Student: The site I want to understand is on a uridine kinase from Actinomycetes, the enzyme family that phosphorylates uridine. It poses a mixed chemical problem: a greasy helical stretch of leucine and alanine, with arginine and glutamine close by, beside loops rich in glycine and proline. A binder has to bury oily surface there without stranding polar groups. Here are the two chains, each numbered sequentially from its first residue.
Target: MEHPHRVVLLAGPSGSGKSYIAQQTGLPVLCLDDFYKDGDDPTLPQRNGQVDWESPQSWDALTAVETIARLARDGRADVPVYAIGADRRVATRPFDVDGSPLFVAEGIFAAEIVEECRRRGLLAGAYALRRPRGATFLRRLARDLAEQRKAPRVLVRRGVALLRAEPAVLRRQMGLGAEAARAREVLRRVAGLLAGHPHG
Starting binder, a nanobody: EVQLVESGGGVVQPGGSLRLSCAASGSSIRNYLLAWYRQAPGKQRELVALILRDGTANSADSVKGRFTISRVNAKDTVYLQMNSLRPEDTALYYCYMRRSYNGRVLQYWGQGTLVTVSS

Predicted structure:
């Protein structure tokens, strides 16, 4: 079945510029970080007596896919609002992609839902954003920390993921079906998808 | 009130060039995806070219290599440079802009400017 709206999944580690790139598209942007499980969820993975927020099992993939499916079908859905400081969902808000043939969903776990989104006909594209190396990476990370007014715990969580080897993160994301790409290539692919779509 | 006003349309010979302009008022274009669409008599409206917030642009296959979209955010203006015009490019050309903000989609259309390519 062809849906009137389809998702572009944008994965990548912190410091890769996912949020910035998503915003540069001008498309509706769904933040996948809002789909973390509540901190008291008994299914949360543990490591060394603490919740392992780096594990995909800390994140509610089923609700994310169902939300994307509603957006693809209906052009709107209620989406969770997750408060990192409280480690739980604290509200819902309406999200509307009305009139857009595509929307972007971005987050560090976006690749985890590539195959399910493809199977259900929801997927327009899936990219694993390669971060720049060396000093360029450090400059972008510092700018992101300064520009975002998000809680430090969100940034620390992503900072811990950054301390892990990026090649392993990218290998996993590519193995899940995302294409590795740098920022300019992602924007060119999105512009190409839009240019090829009948619109109005 | 947000408005898009196109200009620059007219009659031109095949092989000629035109530059369309679209001025936005009531809102900055900075955070919008911008596009040109066209509608020929008896046909559906179709995308001609688009340009993302960062300046990344693309165009439909039918005009690729001939039409170039550009944006000047400081003037709140988007342009379409049309070269090597053909009779099949005859259409009403519409300016369009769209953005997403907090799950809302804001979009606006211009009234259109007519381009006629006749031998």
């Amino acid at each position: 079945m062809e849906h009137p709206h389809r998702v572009v999944l944008l994965a990548g580690p912190s410091g890769s510029g996912k949020s910035y790139i998503a915003q540069q598209t001008g498309l509706p942007v769904l933040c996948l970080d809002d789909f973390y499980k509540d901190g008291d969820d008994p299914t949360l993975p543990q490591r060394n007596g603490q919740v392992d927020w780096e594990s995909p099992q800390s994140w509610d993939a089923l609700t994310a896919v169902e939300t994307i499916a509603r957006l693809a079908r209906d052009g709107r859905a209620d989406v969770p609002v997750y408060a990192i400081g409280a480690d739980r969902r604290v509200a819902t808000r309406p999200f509307d992609v009305d009139g857009s043939p595509l929307f972007v969903a971005e987050g560090i776990f976006a690749a985890e839902i590539v195959e399910e989104c493809r199977r259900r006909g929801l997927l327009a594209g899936a990219y694993a954003l390669r971060r720049p190396r060396g000093a360029t990476f450090l400059r972008r990370l510092a700018r992101d920390l300064a520009e975002q007014r998000k809680a430090p715990r969100v940034l620390v969580r992503r900072g811990v993921a950054l301390l892990r080897a990026e090649p392993a993160v990218l290998r996993r994301q590519m193995g899940l079906g995302a294409e590795a790409a740098r920022a300019r290539e992602v924007l060119r692919r999105v512009a190409g998808l839009l240019a090829g779509h009948p619109h109005g | 009130e947000v408005q898009l006003v196109e200009s620059g349309g007219g009659v031109v010979q095949p092989g000629g060039s035109l530059r369309l302009s679209c001025a936005a008022s009531g809102s900055s274009i900075r955070n919008y995806l911008l596009a040109w669409y066209r509608q020929a008599p008896g046909k559906q409206r179709e995308l001609v070219a688009l340009i993302l917030r960062d300046g990344t642009a693309n165009s439909a296959d039918s005009v690729k290599g001939r039409f170039t979209i550009s944006r000047v955010n400081a003037k709140d203006t988007v342009y379409l440079q049309m070269n090597s015009l053909r009779p099949e490019d005859t259409a009403l050309y519409y300016c369009y802009m769209r953005r997403s903000y907090n799950g809302r989609v804001l979009q606006y259309w211009g009234q259109g400017t007519l381009v006629t390519v006749s031998s």

Tutor: Keep one caution in mind throughout: the complexes are models generated by computer, and every binding effect is a prediction scored from them, not a measurement. The starting design is the first template, and a variant replaces it only if it is predicted to bind better.

Student: Let me begin in CDR2, where the binder's L52 packs against T25, L187 and A191 of the target. Were the binder to carry L52N, how would it fare against the template?

Tutor: Likely much worse, by prediction, so the template keeps L52. The model offers no interface for N52 that can be trusted, so there are no new contacts to read. A plausible reason is polarity: asparagine brings an amide to a spot where leucine was meeting largely nonpolar neighbors.

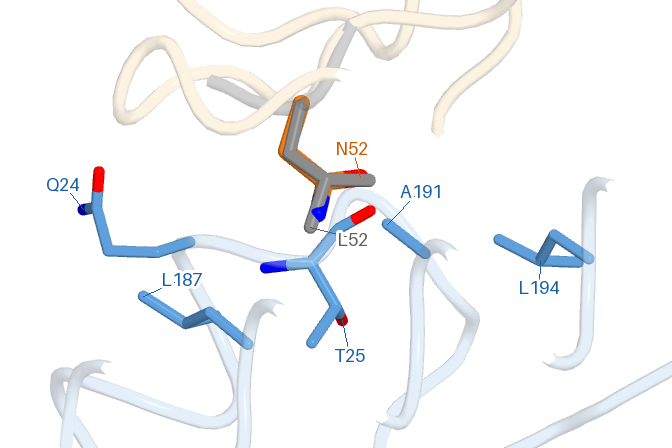
L52N laid onto the earlier design's pose, with the old side chain in gray, the new one in orange and target residues Q24, T25, L187, A191 and L194 in blue. Only one of the repeated predictions is pictured each time, with dashes for its possible hydrogen bonds; some don't hold up in repeat predictions, and the text doesn't count them.

Student: Two positions earlier, the binder's L50 rests on the target's A191, L194 and A195. How would binding shift if the binder took on L50F?

Tutor: It would probably weaken a great deal, according to the prediction, and L50 stays. Again the model settles on no reliable placement for the new residue. Phenylalanine is still nonpolar, so greasiness isn't the issue; its larger ring may simply be too big for this spot.

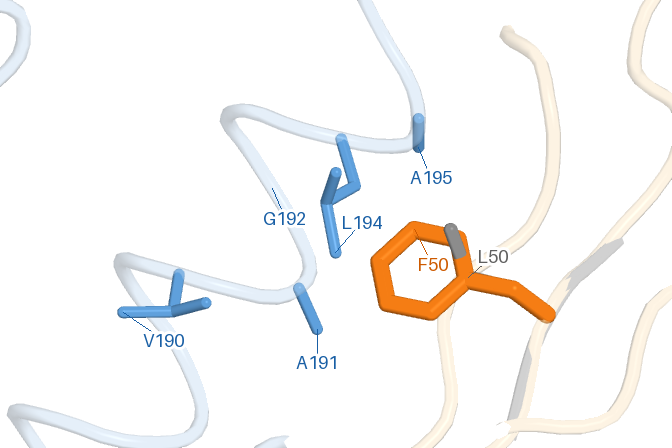
L50F laid onto the earlier design's pose, near target residues V190, A191, G192, L194 and A195.

Student: T56, also in CDR2, packs against R188 of the target. Following T56F, how does the binder compare with the template?

Tutor: It is predicted to bind far worse, so T56 remains. No dependable contacts emerge for F56. Size is the likeliest culprit, since phenylalanine is much bulkier than threonine, but this is the only substitution tried here and the inference is a loose one.

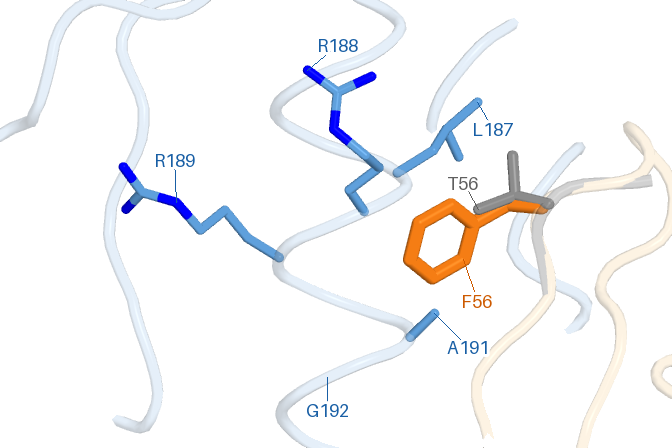
T56F laid onto the earlier design's pose, near target residues L187, R188, R189, A191 and G192.

Student: At the far end of CDR2, N58 packs on A191 and A195 of the target. What's the effect of N58A on binding?

Tutor: Positive, and strongly so in the prediction; A58 joins the template. The new alanine touches only A191, and the binder's R98 loses its packing on S100. In exchange, S59's backbone and D61 both form hydrogen bonds to the target's H197. Probably a small nonpolar side chain suits this alanine surface better than a polar amide does.

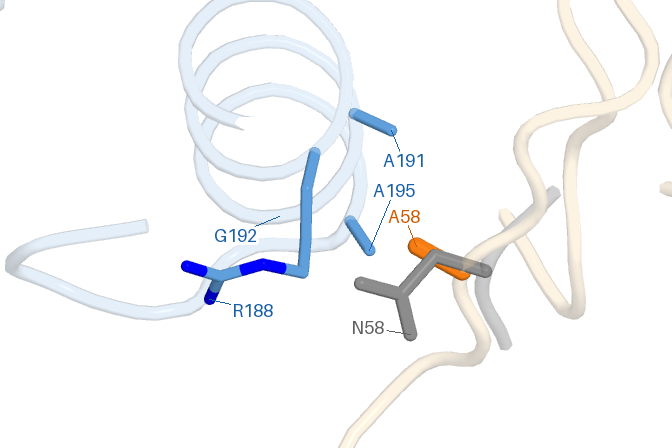
N58A, with target residues R188, A191, G192 and A195.

Student: Now CDR3. R99 makes only a marginal contact with the target's G26. Is the R99Q variant a gain or a loss for binding, in your view?

Tutor: Seemingly a loss, a plain one by prediction, so R99 stays. Q99 has the same marginal contact with G26, so the change at the position itself explains nothing. The differences lie elsewhere: the hydrogen bonds from S59 and D61 to H197 disappear, as does the one from S100 to the backbone of L27. New packing by D54 on Q24 and by S100 on P28 doesn't appear to make up for them.

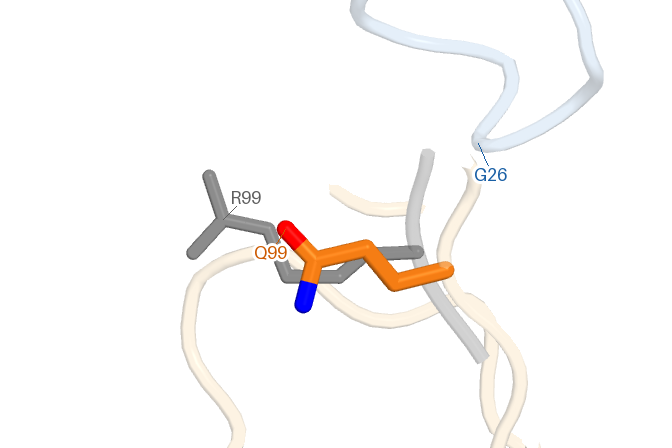
R99Q, with target residue G26.

Student: Back to CDR2, then. In the current template, S59 reaches H197 through a backbone hydrogen bond. Were the binder to carry S59H, how would it fare?

Tutor: Likely far worse than the template, the prediction says, and S59 is retained. H59 loses that backbone bond and just grazes A195. Meanwhile R98 gains a hydrogen bond to the backbone of V97 and packing on S100, and Q107 gains one to the backbone of D98. So a variant can add contacts and still be predicted to lose. Histidine's greater bulk may be what this position tolerates poorly.

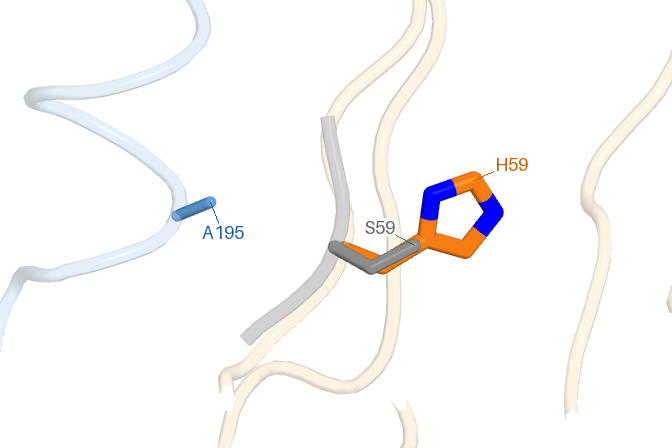
S59H, with target residue A195.

Student: L50 still covers A191, L194 and A195. How would binding shift with L50Y, which has a ring plus a hydroxyl?

Tutor: It would likely weaken, and by a wide margin in the prediction, so leucine is kept. As with L50F, the model finds no pose worth interpreting. Both aromatic replacements are larger than leucine and both are predicted to fail badly, which fits the idea that size is limited here.

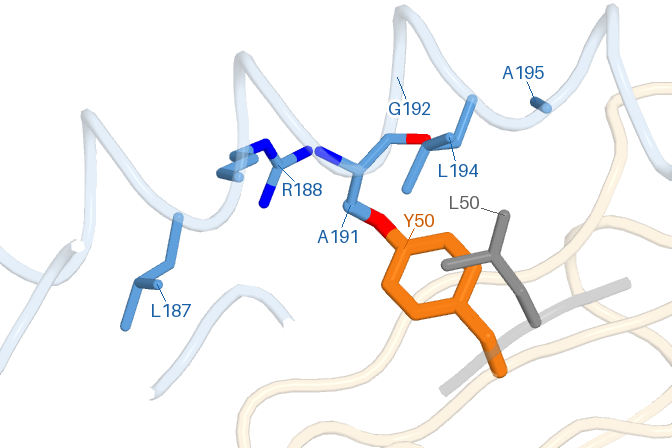
L50Y laid onto the earlier design's pose, near target residues L187, R188, A191, G192, L194 and A195.

Student: In CDR3, the side chain of S100 hydrogen-bonds to the backbone of the target's L27. Following S100D, how does the binder compare with the template?

Tutor: It binds much worse, as far as the models can tell, and S100 stays. D100 packs on P28 but gives up the bond to L27, and both hydrogen bonds to H197 vanish too. R98 picks up contacts with V97 and S100 of the target, without rescuing the variant. One likely reason is that aspartate places a negative charge beside an uncharged proline.

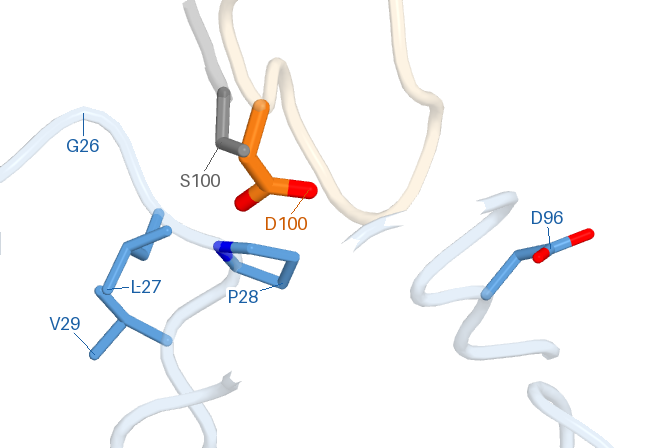
S100D, with target residues G26, L27, P28, V29 and D96.

Student: The template's A58 packs on A191. What's the effect of A58F?

Tutor: Negative, and heavily so by prediction; A58 remains. The model yields no credible contacts for F58. Phenylalanine is as nonpolar as alanine but far larger, so the position probably wants a residue that is small as well as greasy.

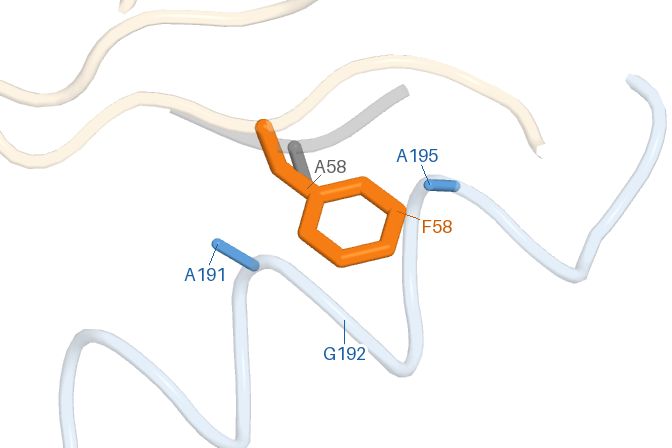
A58F laid onto the earlier design's pose, near target residues A191, G192 and A195.

Student: D54, in the middle of CDR2, packs on the target's L187. Would you call the D54V variant a gain or a loss?

Tutor: Seemingly a loss, and a large one in the prediction, so D54 stays for now. V54 shifts its packing from L187 to Q24, and the hydrogen bonds from S59 and D61 to H197 are gone. Valine's nonpolar side chain may be a poor partner for polar Q24.

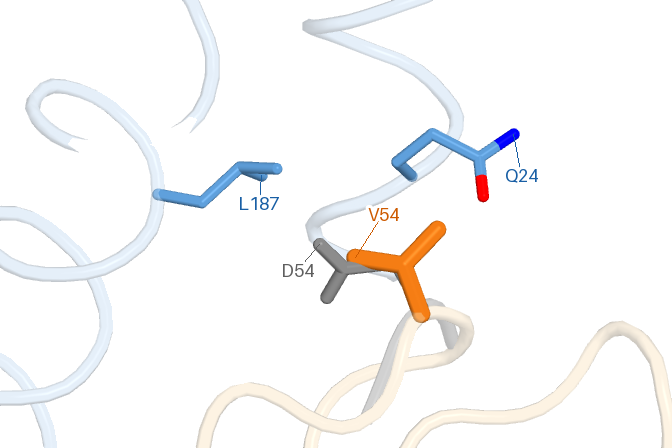
D54V, with target residues Q24 and L187.

Student: Same position, same starting contact with L187, but a small polar residue instead. Were the binder to carry D54S, how would it fare?

Tutor: Likely better than the template, by a plain margin in the prediction, and S54 is carried forward. It packs on both Q24 and L187 and pairs backbone to backbone with Q24. R98 now packs on P28 and S100, and the binder's S100 packs on P28. The price is the loss of both H197 hydrogen bonds and of the one from S100 to L27. Serine is small and uncharged yet still polar, which probably sits more easily beside Q24.

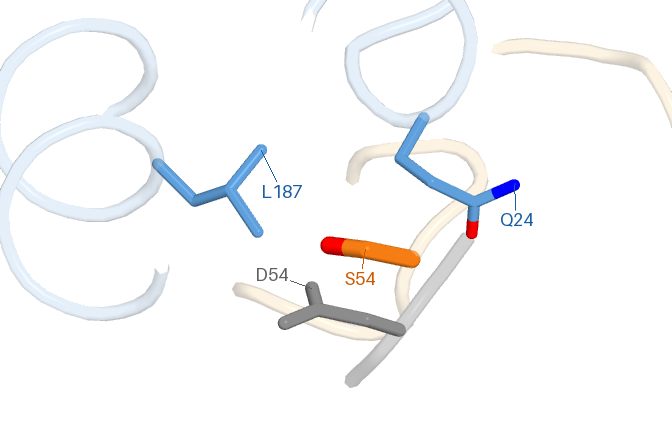
D54S, with target residues Q24 and L187.

Student: With that change in place, S59 has only a glancing contact with A195. How would binding shift if the binder took on S59L?

Tutor: It would probably weaken sharply, on the model's evidence, so S59 stays. Curiously, the hydrogen bonds to H197 return, from the backbone of L59 and from D61, and S100 again bonds to the backbone of L27. V105 also packs on D98. But S54 loses its pairing and packing with Q24, and R98 leaves P28. The contacts don't fully settle the matter, though leucine, like histidine before it, is bulkier than serine.

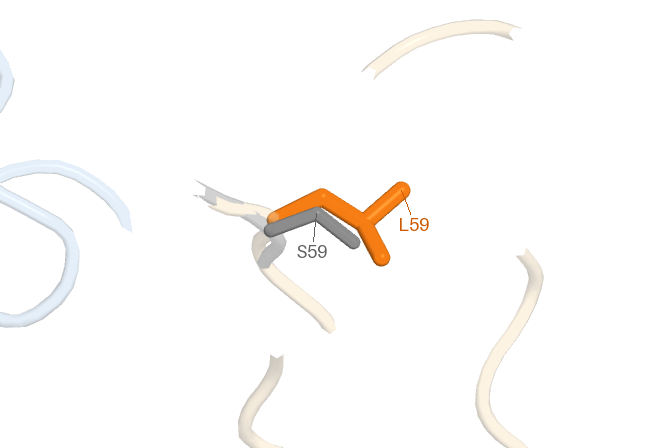
S59L, with no target residue close enough to be drawn.

Student: In CDR1, L33 packs on the target's G26. Following L33V, how does the binder compare with the template?

Tutor: It is expected to bind far worse, and L33 is kept. V33 still packs on G26, and the H197 hydrogen bonds come back, along with one from R98 to the backbone of G26. What goes missing is S54's contact with Q24 and R98's packing on P28. Valine is a little smaller than leucine, so it may fill the space less well, but that is a modest change for so large a predicted drop.

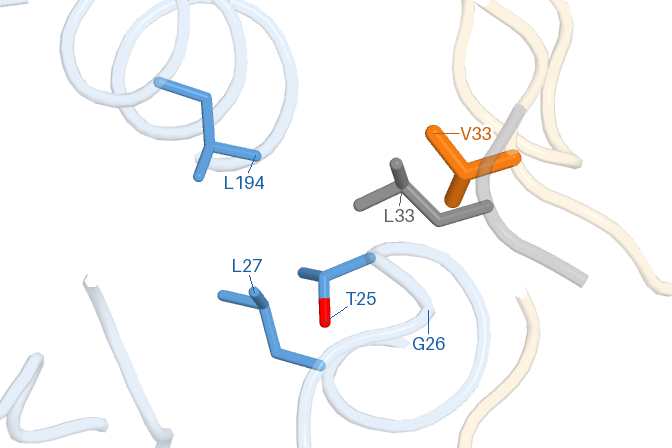
L33V, with target residues T25, G26, L27 and L194.

Student: R53, in CDR2, packs on Q24 and pairs with it backbone to backbone. What's the effect of R53Q?

Tutor: Negative, again by a large predicted margin, so R53 remains. Q53 still packs on Q24, but its backbone pairing is lost, and so is that of neighboring S54. L50 also lets go of A195, and R98 of P28. New contacts from E46 to P198, S100 to L27 and V105 to D98 don't compensate. Glutamine is shorter and lacks arginine's charge, and either difference could matter.

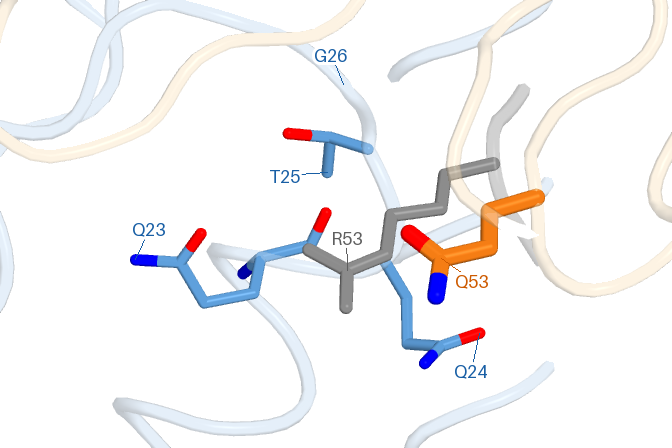
R53Q, with target residues Q23, Q24, T25 and G26.

Student: R98, in CDR3, packs on P28 and S100 of the target, and its side chain hydrogen-bonds to the backbone of D98. Is R98F a gain or a loss, in your view?

Tutor: Seemingly a gain, a plain one by prediction, and F98 enters the template. It gives up the hydrogen bond to D98 but packs on P28, G99 and S100. Elsewhere, R53 pairs with the backbone of T25, and S59 and D61 bond to H197 once more. An uncharged aromatic ring is probably a better match than arginine for a surface containing proline and glycine.

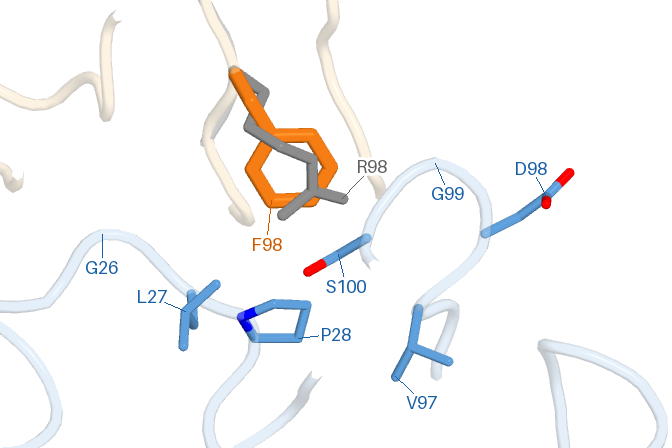
R98F, with target residues G26, L27, P28, V97, D98, G99 and S100.

Student: S54 now pairs with Q24's backbone and packs on Q24 and L187. Were the binder to carry S54G, how would it fare?

Tutor: Likely on par with the template, so the prediction gives no reason to change it. G54 keeps the backbone pairing with Q24 but loses the side-chain packing, while R53 gains packing on G26. Perhaps serine's small side chain adds little of its own.

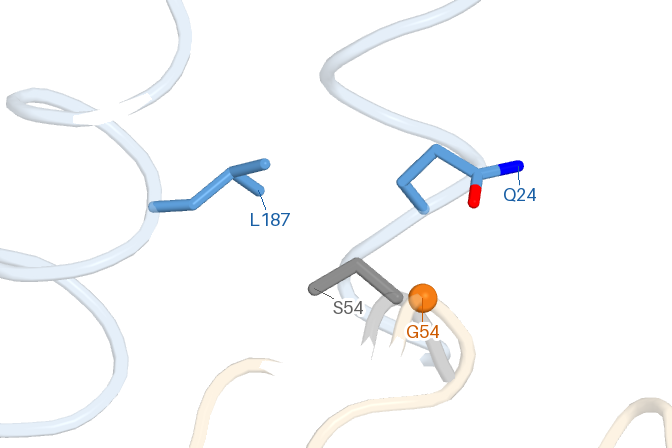
S54G, with target residues Q24 and L187.

Student: Y96, at the start of CDR3, hydrogen-bonds through its side chain to the backbone of the target's G99. How would binding shift with Y96F?

Tutor: It would probably not shift, by prediction, and Y96 stays in the template. Phenylalanine lacks the hydroxyl, so the hydrogen bond goes and F96 merely brushes G99. That bond seems to be worth little in the model.

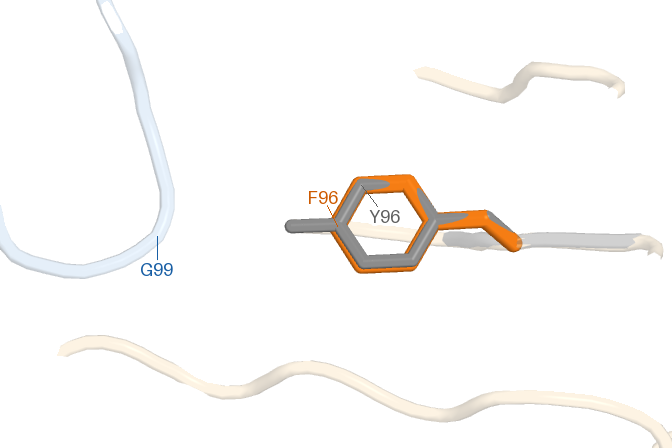
Y96F, with target residue G99.

Student: G103, later in CDR3, pairs backbone to backbone with the target's D96. Following G103R, how does the binder compare?

Tutor: It is predicted to bind comparably, so G103 stays. R103 keeps the pairing with D96 and adds a salt bridge to D34, hydrogen bonds to the backbones of V79, P80 and R93, and packing on V79 and F95. The contacts alone don't explain why so much brings no predicted benefit; the cost of pinning down a long, flexible side chain may cancel it.

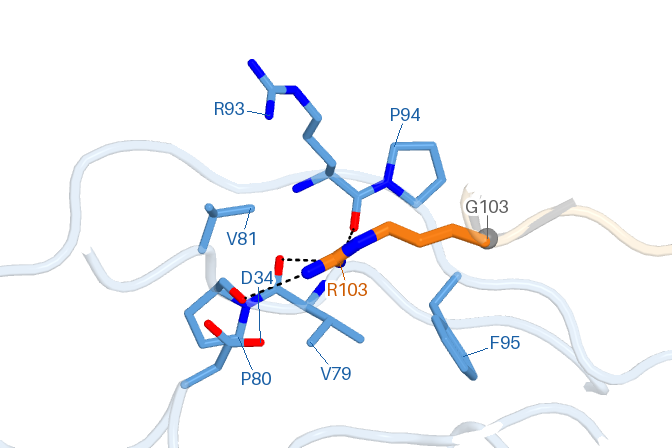
G103R, with target residues D34, V79, P80, V81, R93, P94 and F95.

Student: So where does the template end up?

Tutor: It carries N58A, D54S and R98F, and is predicted to bind far better than the starting design.
Final binder: EVQLVESGGGVVQPGGSLRLSCAASGSSIRNYLLAWYRQAPGKQRELVALILRSGTAASADSVKGRFTISRVNAKDTVYLQMNSLRPEDTALYYCYMFRSYNGRVLQYWGQGTLVTVSS

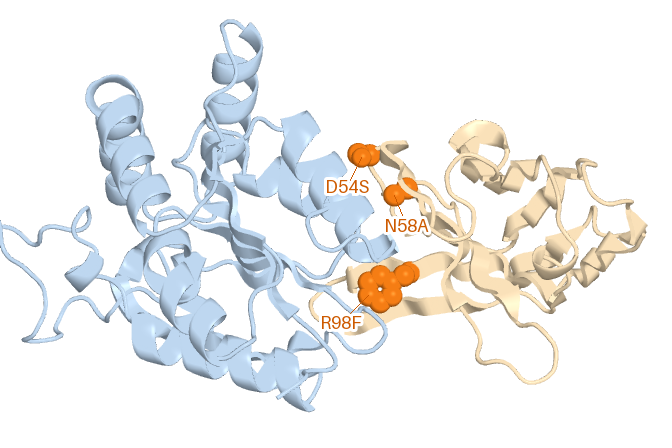
The whole final complex, with the target in pale blue, the binder in pale orange and the side chains that differ from the start as orange spheres.

Student: What, then, does this target want from a binder?

Tutor: The predictions favor a CDR2 that lays leucines on the helix: L50 over A191, L194 and A195, and L52 over T25, L187 and A191. Avoid aromatic rings at 50 and a polar asparagine at 52. Position 58 favors small, nonpolar alanine over both asparagine and phenylalanine. Position 54 favors serine or glycine, with aspartate weaker and valine worse still.

Student: And the rest of the interface?

Tutor: Keep R53 beside Q24, L33 near the loop that follows it, and serine at 59, where histidine and leucine are both predicted to cost a lot. T56 is best left alone, though only phenylalanine speaks against changing it. In CDR3, position 98 favors an uncharged aromatic against P28, G99 and S100, while S100 should not become aspartate and R99 is better not turned into glutamine. Positions 96 and 103 look tolerant of the one change tried at each. Finally, don't judge a variant by its number of contacts: the hydrogen bonds to H197 accompany some predicted gains, but they also appear in variants predicted to be much worse.